HycA is a regulatory protein of the formate hydrogenlyase system in Enterobacterales. The site considered here combines one face of a helix with neighboring strands and loops, and the binder is a helical miniprotein of 72 residues.

Target sequence: MNLSELTEKANFIAGQQRVLRTHWNHYGNSLIQAITLSKASLHLTPTSGIDDGLAFWLFDHFLIRVTPEQAFNGHIFNYTVEARDEQTRVLIGRARLKDDGMLDDSININEREAVLNHFLNLISGIYTAIFQATTRGESLTLATLAQQHAAA

Starting binder: SMKKELKQGIKILEKLDKRGKFKGLKEFTDALKEQYKTADEKKAKDLLDTIEMYLKFNPDLKEEYEKEYRKQ

This is the structural model for those sequences.
């Protein structure tokens, strides 16, 4: 392989990495806007100062994160939940991004309402677990929430 | 106060929106202005964090926002 061929491959790789970063930025943009524009009281609050990725406080107690997988050229968004004063992060879902900007083969990441609906579907089990605990007068730990979400 | 800082942040976003370079900025800014009307200090802090997150995903906007912020 000569320098010219290696340079062509390097340029292609760099271009693809730029596409992934652009799509991630568009996804984050769509989701933050959709939550900010929503007239529904979702009790989701974007928060800053967290590691790479999106983070939202849910009812000021649960932290929902969306992060790109760490693998080079990764196409997976990981959805996780944490709780205040607990040290564990629980995986609640994954979504696959294609190079054309389609998430899970059906969601255009530039379409705010579709992005929001997809996100809410992924975390809906968390809302259900919280609702059930509150109607029963029970406390809810992250371990219990993770068990209930996995069973749903 | 957080509400005073939020008002300043919203004014910067309005100024940048008038430049016509940032798609979707008008809708975002208008939503912030509506929520500002009834924001207490905690809500104002949350909206400031929302601005910061939005800028994180809009690097060109973030650059111009920071330039305008430094002019104060």
């Amino acid at each position: 392989m000569n320098l010219s061929e290696l340079t062509e491959k390097a340029n292609f790789i760099a271009g693809q990495q730029r596409v992934l970063r652009t799509h991630w930025n568009h996804y984050g943009n769509s989701l933050i806007q959709a939550i900010t524009l929503s007239k529904a009281s979702l009790h989701l609050t974007p928060t800053s100062g967290i590691d790479d990725g999106l983070a939202f406080w849910l009812f000021d107690h649960f932290l929902i994160r969306v992060t790109p997988e760490q693998a080079f050229n990764g196409h997976i968004f990981n959805y996780t939940v944490e709780a205040r004063d607990e040290q564990t992060r629980v995986l609640i879902g994954r979504a696959r991004l294609k190079d054309d900007g389609m998430l899970d083969d059906s969601i255009n990441i530039n379409e705010r309402e579709a992005v929001l609906n997809h996100f809410l579907n992924l975390i809906s089990g968390i809302y259900t677990a919280i609702f059930q605990a509150t109607t029963r007068g029970e406390s809810l730990t992250l371990a219990t929430l993770a068990q209930q979400h996995a069973a749903a | 106060s957080m509400k005073k800082e939020l008002k300043q942040g919203i004014k910067i976003l309005e100024k940048l929106d008038k430049r016509g370079k940032f798609k979707g900025l008008k809708e975002f800014t208008d939503a912030l202005k509506e929520q500002y009307k009834t924001a207490d200090e905690k809500k104002a802090k949350d909206l400031l964090d929302t601005i910061e997150m939005y800028l994180k995903f809009n690097p060109d906007l973030k650059e111009e926002y920071e330039k305008e912020y430094r002019k104060q």

On the target, the helix runs through W24, N25, G28, N29, I32, Q33, T36 and L37, while the strands and loops include T45 to S48, G53, L54 and D60. The binder meets them mainly with its second and third helices. All structures and effects here come from computational prediction, so real binding may differ.

Each variant mutates the binder and is compared with the parent, the best design up to that point.

## Variant 1: F57→L

Binder F57, in the third helix, rests against target W24, N25, G28, I32 and L54. With leucine there, predicted affinity falls. L57 keeps target G28 and L54 and makes a backbone hydrogen bond to N25, but no longer reaches W24 or I32, and nearby hydrogen bonds shift. The smaller side chain probably covers too little of this patch. The parent stays.

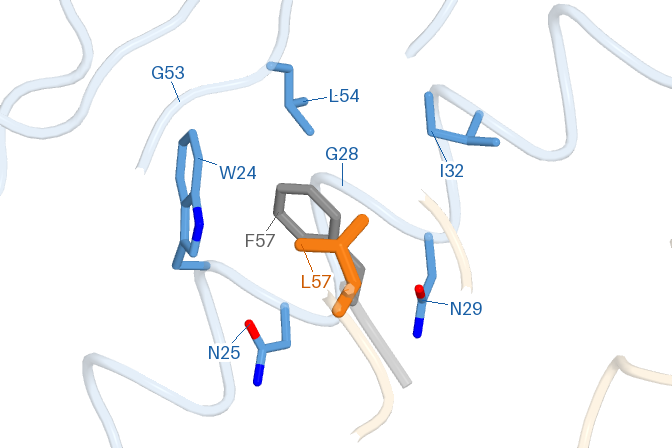
F57→L beside target W24, N25, G28, I32 and L54, with the old side chain in gray, the new one in orange and target residues in blue. The close-ups each come from a single predicted structure, whose polar contacts are dashed; a bond that most other predictions lack is treated as absent in the text.

## Variant 2: N58→Q

Binder N58, in the loop after the third helix, hydrogen-bonds to target N29. Glutamine leaves predicted affinity about where it was. Q58 keeps the bond and also leans against N29, so the same amide on a longer arm seems to do the same job. The mutation is not adopted.

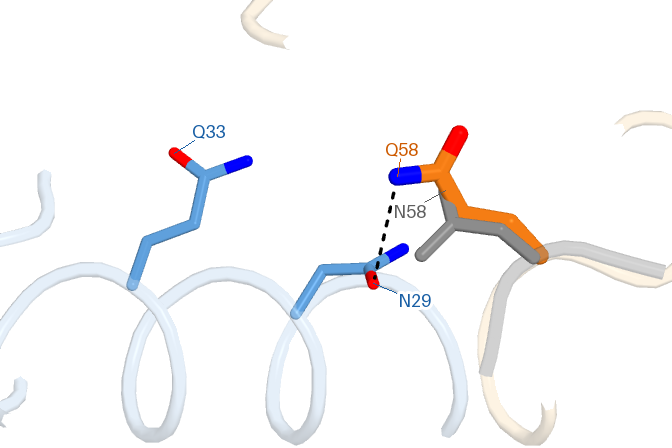
N58→Q near target N29 and Q33.

## Variant 3: L6→M

Binder L6 sits in the first helix and has no steady contact with the target. Methionine here is expected to help. M6 also stays clear of the target, yet binder Y54 gains a hydrogen bond to target N29, and binder K56 now touches target D52. A subtle change in how the binder's helices settle together could be responsible, though the contacts do not show how. This variant becomes the parent.

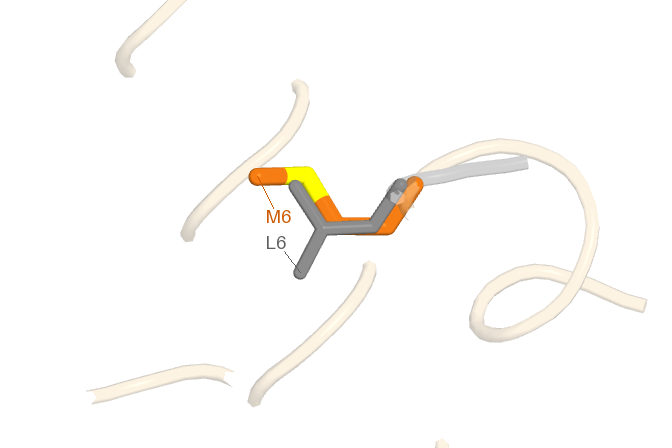
L6→M, with no target residue close enough to be drawn.

## Variant 4: F28→W

In the binder's second helix, F28 lies against target T36. The tryptophan variant is predicted to bind about as tightly as the parent. W28 extends to target Q33 and adds a hydrogen bond to T36. There appears to be room for a bigger ring, but the extra contacts bring no net gain, and F28 remains.

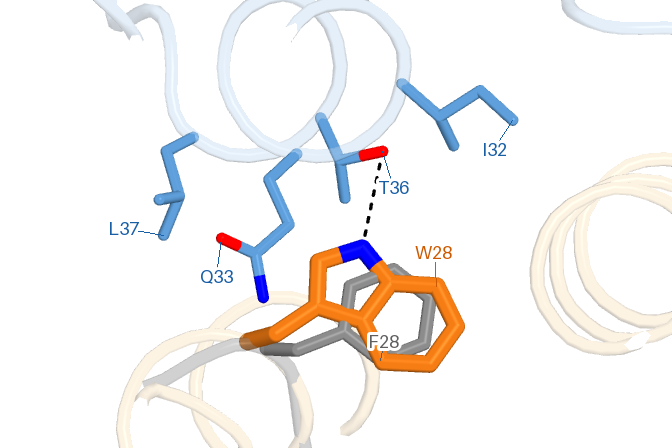
F28→W alongside target I32, Q33, T36 and L37.

## Variant 5: N58→H

Histidine now replaces binder N58, the hydrogen-bond partner of target N29. The change is expected to hurt. H58 still bonds to N29 and rests against it, but binder Y54 loses its own bond to that residue. A rigid ring may be harder to accommodate here than a flexible side chain. The parent is unchanged.

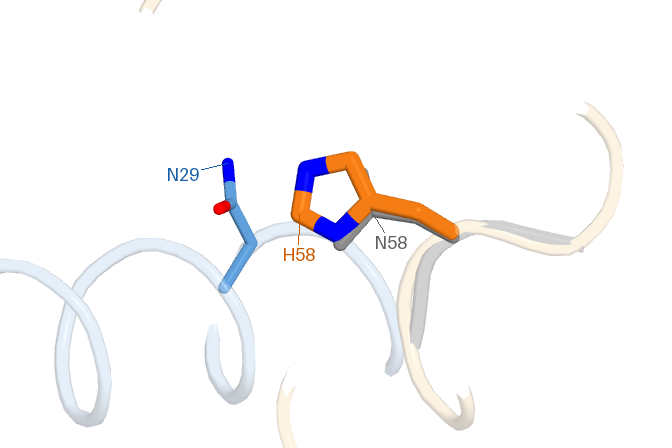
N58→H next to target N29.

## Variant 6: N58→R

The same binder asparagine, with its bond to target N29, becomes arginine. Predicted affinity rises. R58 lies against N29 without a hydrogen bond, and binder F57 now touches N29 too. Binder Y54 gives up its bonds to target N29 and Q33, while the backbone of binder G24 gains one to Q33.

No salt bridge appears for R58, so the benefit may come from a slightly different seating against the target helix. This variant, carrying M6 and R58, is the new parent.

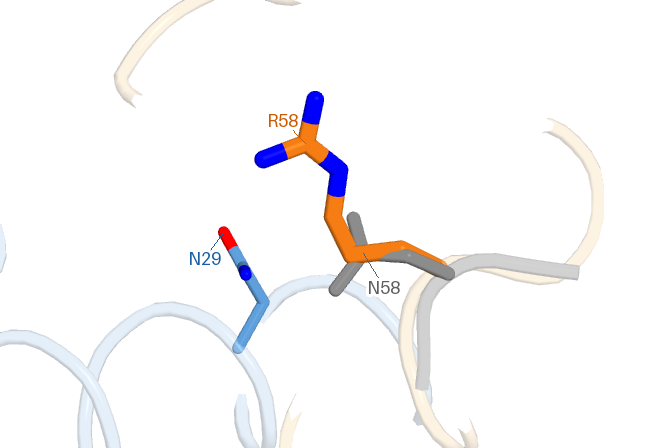
N58→R next to target N29.

## Variant 7: F28→L

Leucine takes over from binder F28, the ring against target T36. This variant is predicted to bind more weakly. L28 still touches T36, and a few contacts form elsewhere, but the salt bridge between binder K42 and target D60 is lost. Perhaps the smaller side chain lets the binder shift at the expense of that distant pair. F28 stays.

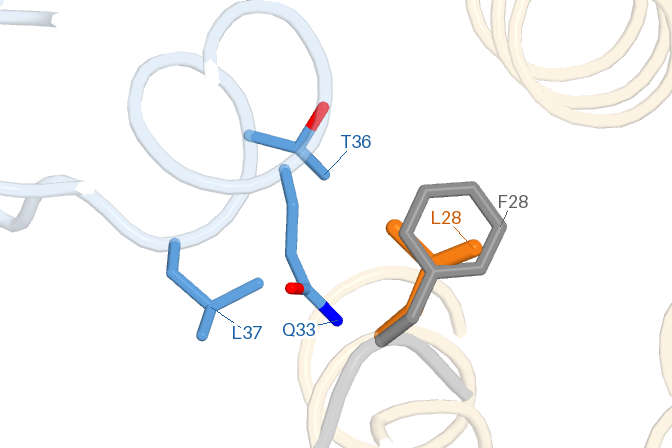
F28→L with target Q33, T36 and L37.

## Variant 8: F57→H

Binder F57, which now spans target W24, N25, G28, N29, I32 and L54, is changed to histidine. Predicted affinity drops. H57 retains all of those neighbors except I32. Its smaller, more polar ring is likely a poorer match for the hydrophobic part of the patch, and the parent keeps phenylalanine.

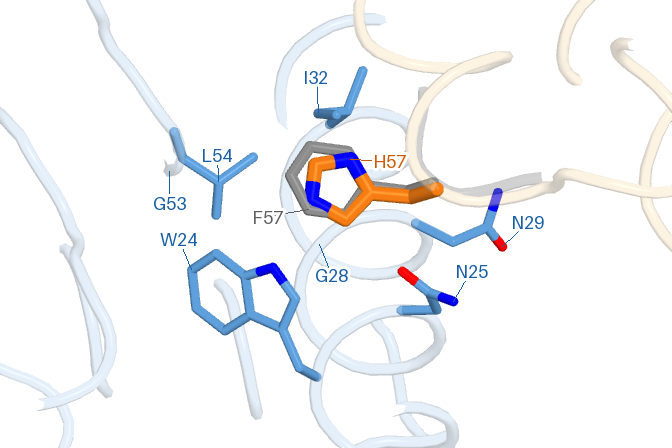
F57→H among target W24, N25, G28, N29, I32 and L54.

## Variant 9: D49→N

From the third helix, binder D49 hydrogen-bonds to target S48. Swapping it for asparagine makes no real difference to predicted affinity. N49 forms the bond as well, which suggests that the serine needs a polar partner but not a negative charge. D49 is retained.

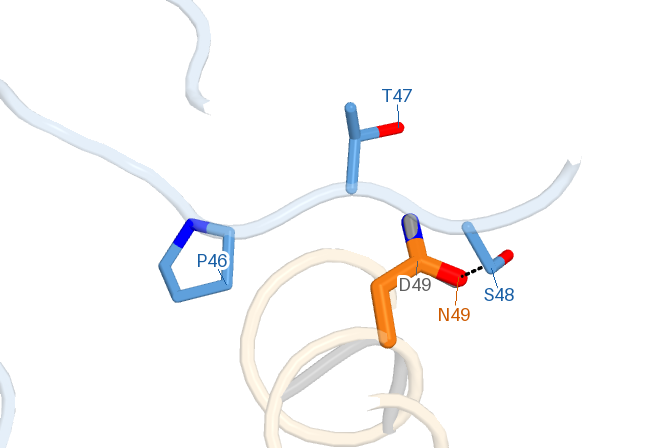
D49→N near target P46, T47 and S48.

## Variant 10: R58→L

Binder R58, lying along target N29, becomes leucine. The model expects this to hurt. L58 also touches N29, but target Q33 trades its hydrogen bond with the backbone of binder G24 for one with binder Y54. A short, nonpolar side chain apparently cannot sustain the arrangement seen with arginine. R58 stays.

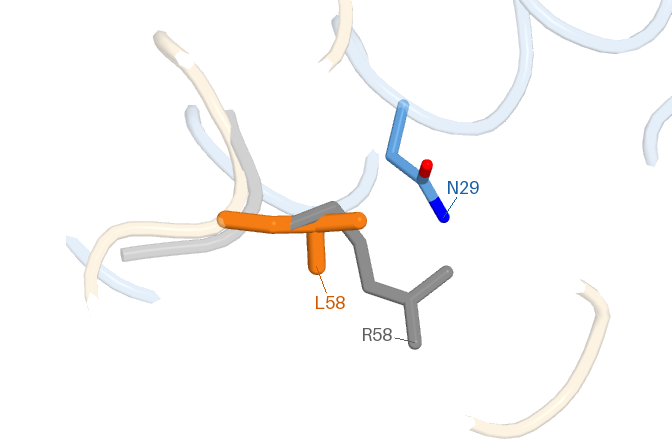
R58→L beside target N29.

## Variant 11: F28→Y

Tyrosine adds a hydroxyl to binder F28, the neighbor of target T36. Predicted affinity falls sharply. Y28 touches both Q33 and T36 on the target, and Q33 again switches from binder G24 to binder Y54.

The contacts do not explain so large a loss. Bulk alone is an unlikely cause, since tryptophan was tolerated in an earlier parent, but the hydroxyl may land where it has no good partner. The mutation is dropped.

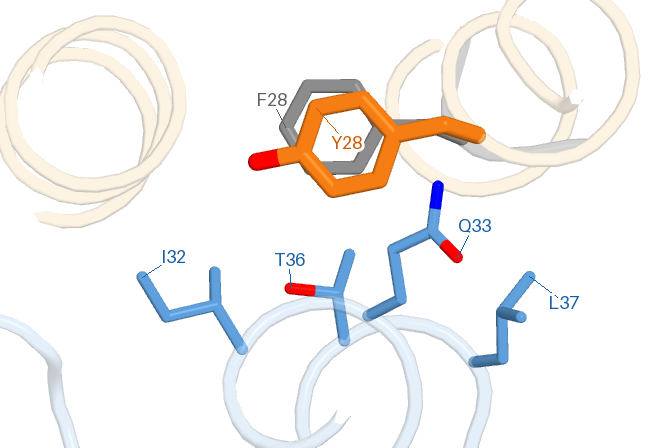
F28→Y alongside target I32, Q33, T36 and L37.

## Variant 12: F57→L

Leucine is tried at binder position 57 again, this time with M6 and R58 present and F57 touching target W24, N25, G28, N29, I32 and L54. The variant is predicted to bind much more weakly. L57 lets go of W24, N25 and I32, and binder K56 loses its hydrogen bond to the backbone of target G53. Results in both parents point to a need for the broad face of the ring, so F57 remains.

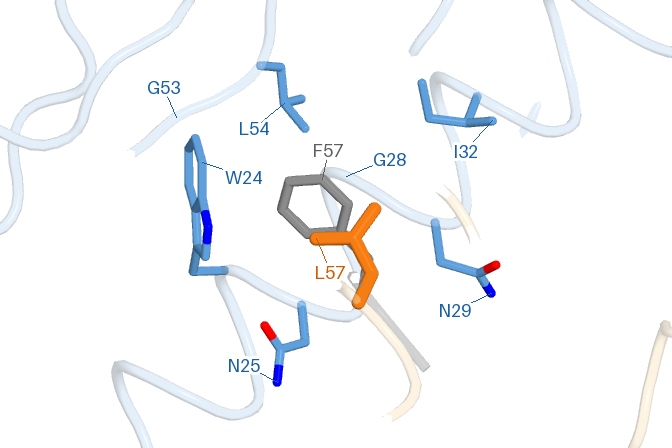
F57→L among target W24, N25, G28, N29, I32, G53 and L54.

## Variant 13: T50→I

Binder T50, in the third helix, sits against target P46. Isoleucine is expected to hurt badly. I50 keeps P46 and reaches target T36, but the salt bridge from binder K42 to target D60 disappears. The larger side chain may wedge the surfaces apart, or the threonine hydroxyl may matter in a way the contacts do not reveal. The parent stands.

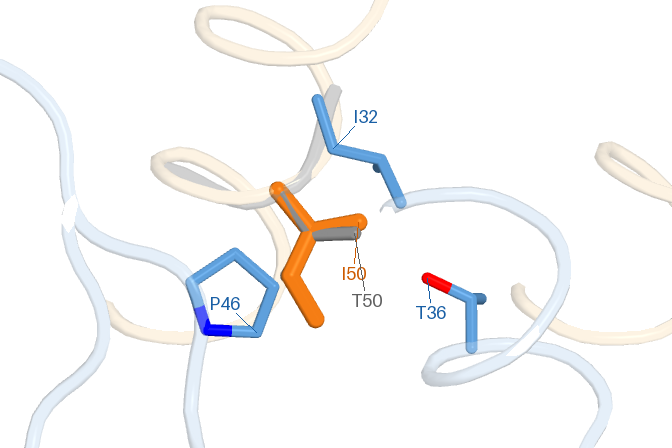
T50→I with target I32, T36 and P46.

## Variant 14: E52→W

Binder E52, also in the third helix, touches target S48 and hydrogen-bonds to it. With tryptophan in its place, the design is predicted to bind more weakly. W52 only grazes S48, and a new contact between binder T50 and target T36 does not compensate. Losing the serine's polar partner is the likely cost, and E52 is kept.

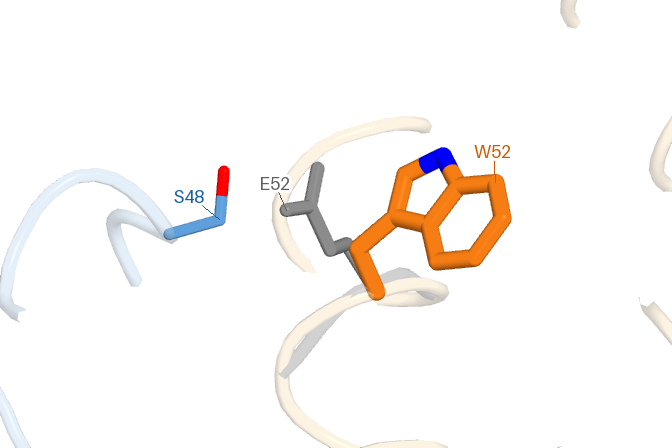
E52→W near target S48.

## Variant 15: E52→P

Proline replaces the same binder glutamate, a hydrogen-bond partner of target S48. Predicted affinity falls steeply. The model cannot place this binder reliably, so there are no new contacts to read. Proline lacks both the carboxylate and the backbone NH that a helix relies on, and it probably distorts the third helix. It is not carried forward.

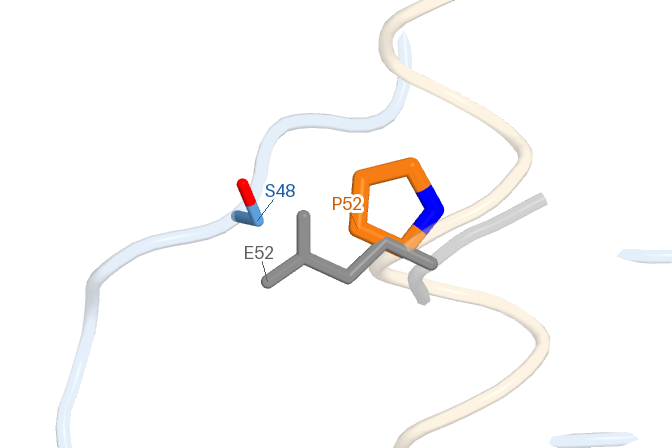
E52→P near target S48.

## Variant 16: M53→F

Binder M53 reaches from the third helix to target P46, T47, S48 and L54. Phenylalanine here is expected to hurt a great deal. The position of the binder on the target becomes uncertain, leaving the cause open. Plausibly, a flexible, unbranched methionine fits among these residues where a wide, stiff ring cannot. M53 stays.

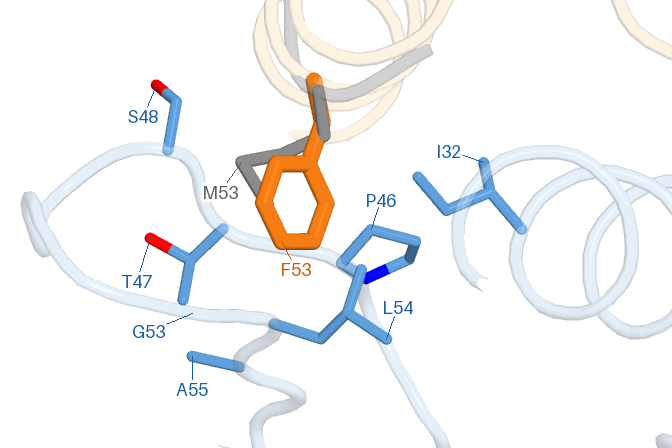
M53→F with target P46, T47, S48 and L54.

## Variant 17: F28→N

Binder F28, against target T36, is mutated to asparagine. The result is a large drop in predicted affinity. N28 merely brushes target Q33, T36 and L37. Binder L32 moves onto T36, but binder A31 loses target L37 and binder Y54 no longer rests on Q33. A small polar residue seems to leave this part of the interface underfilled. The parent keeps F28.

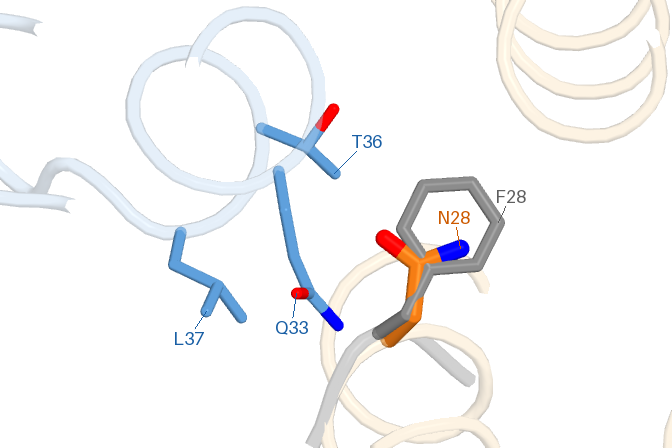
F28→N with target Q33, T36 and L37.

## Variant 18: R58→M

Methionine stands in for binder R58 beside target N29. This design is predicted to bind far more weakly than the parent. M58 touches N29, but as with leucine, target Q33 bonds to binder Y54 instead of binder G24. Length and flexibility appear insufficient without arginine's charged, polar tip, though the contacts do not say why methionine costs more than leucine. R58 is retained.

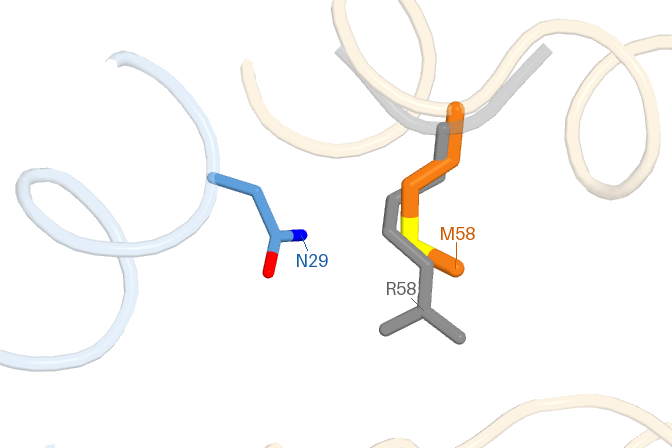
R58→M beside target N29.

## Variant 19: T50→S

Serine removes a methyl group from binder T50, which rests on target P46. Predicted affinity falls a long way. S50 makes only glancing contact with target I32, T36 and P46, while binder Y54 regains its bond to target Q33. The methyl probably supplies the close fit against the proline. Given the isoleucine result, this position seems to accept neither shrinking nor a larger nonpolar group, and T50 remains.

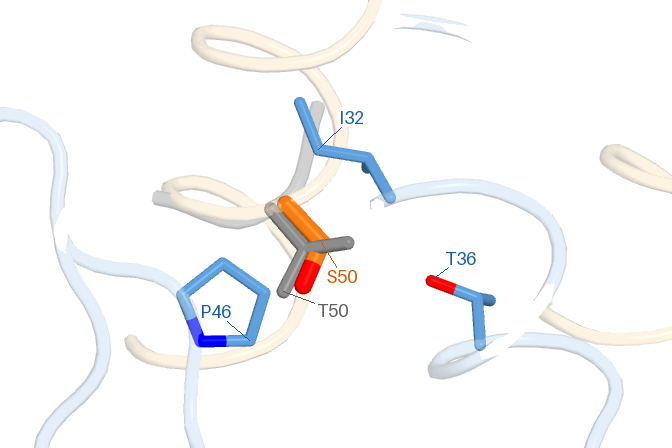
T50→S with target I32, T36 and P46.

## What HycA wants from a binder

The best design is variant 6, which carries L6→M/N58→R. It is predicted to bind much more tightly than the starting binder, and its interface is modelled with confidence.

Its sequence: SMKKEMKQGIKILEKLDKRGKFKGLKEFTDALKEQYKTADEKKAKDLLDTIEMYLKFRPDLKEEYEKEYRKQ

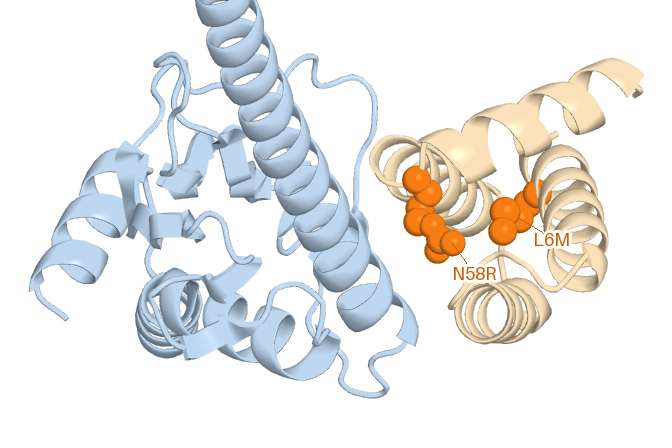
The final complex, with the target in pale blue, the binder in pale orange and the side chains that differ from the start as orange spheres.

The predictions favor a closely fitted third helix on the binder. Position 57 does best with phenylalanine spread over target W24, I32, L54 and their neighbors. Position 53 prefers methionine to phenylalanine between target P46 and L54, and position 50 prefers threonine against target P46. In the second helix, binder position 28 needs a large aromatic side chain over target T36, with phenylalanine and tryptophan about equal.

Around that core, the predictions favor polar residues. Target S48 takes hydrogen bonds from binder E52 and from either aspartate or asparagine at binder position 49. Binder K42 pairs with target D60, a bridge missing in some of the poorer variants, although K42 itself was never mutated. Beside target N29, arginine is the best residue tried at binder position 58. Away from the interface, methionine is favored over leucine at binder position 6.

The binder changes to avoid are leucine or histidine at 57, phenylalanine at 53, isoleucine or serine at 50, tryptophan or proline at 52, leucine, tyrosine or asparagine at 28, and histidine or nonpolar side chains at 58. An added contact is no guarantee of higher predicted affinity: on this target, the predictions reward side chains of the right shape and polarity that leave the rest of the interface well seated.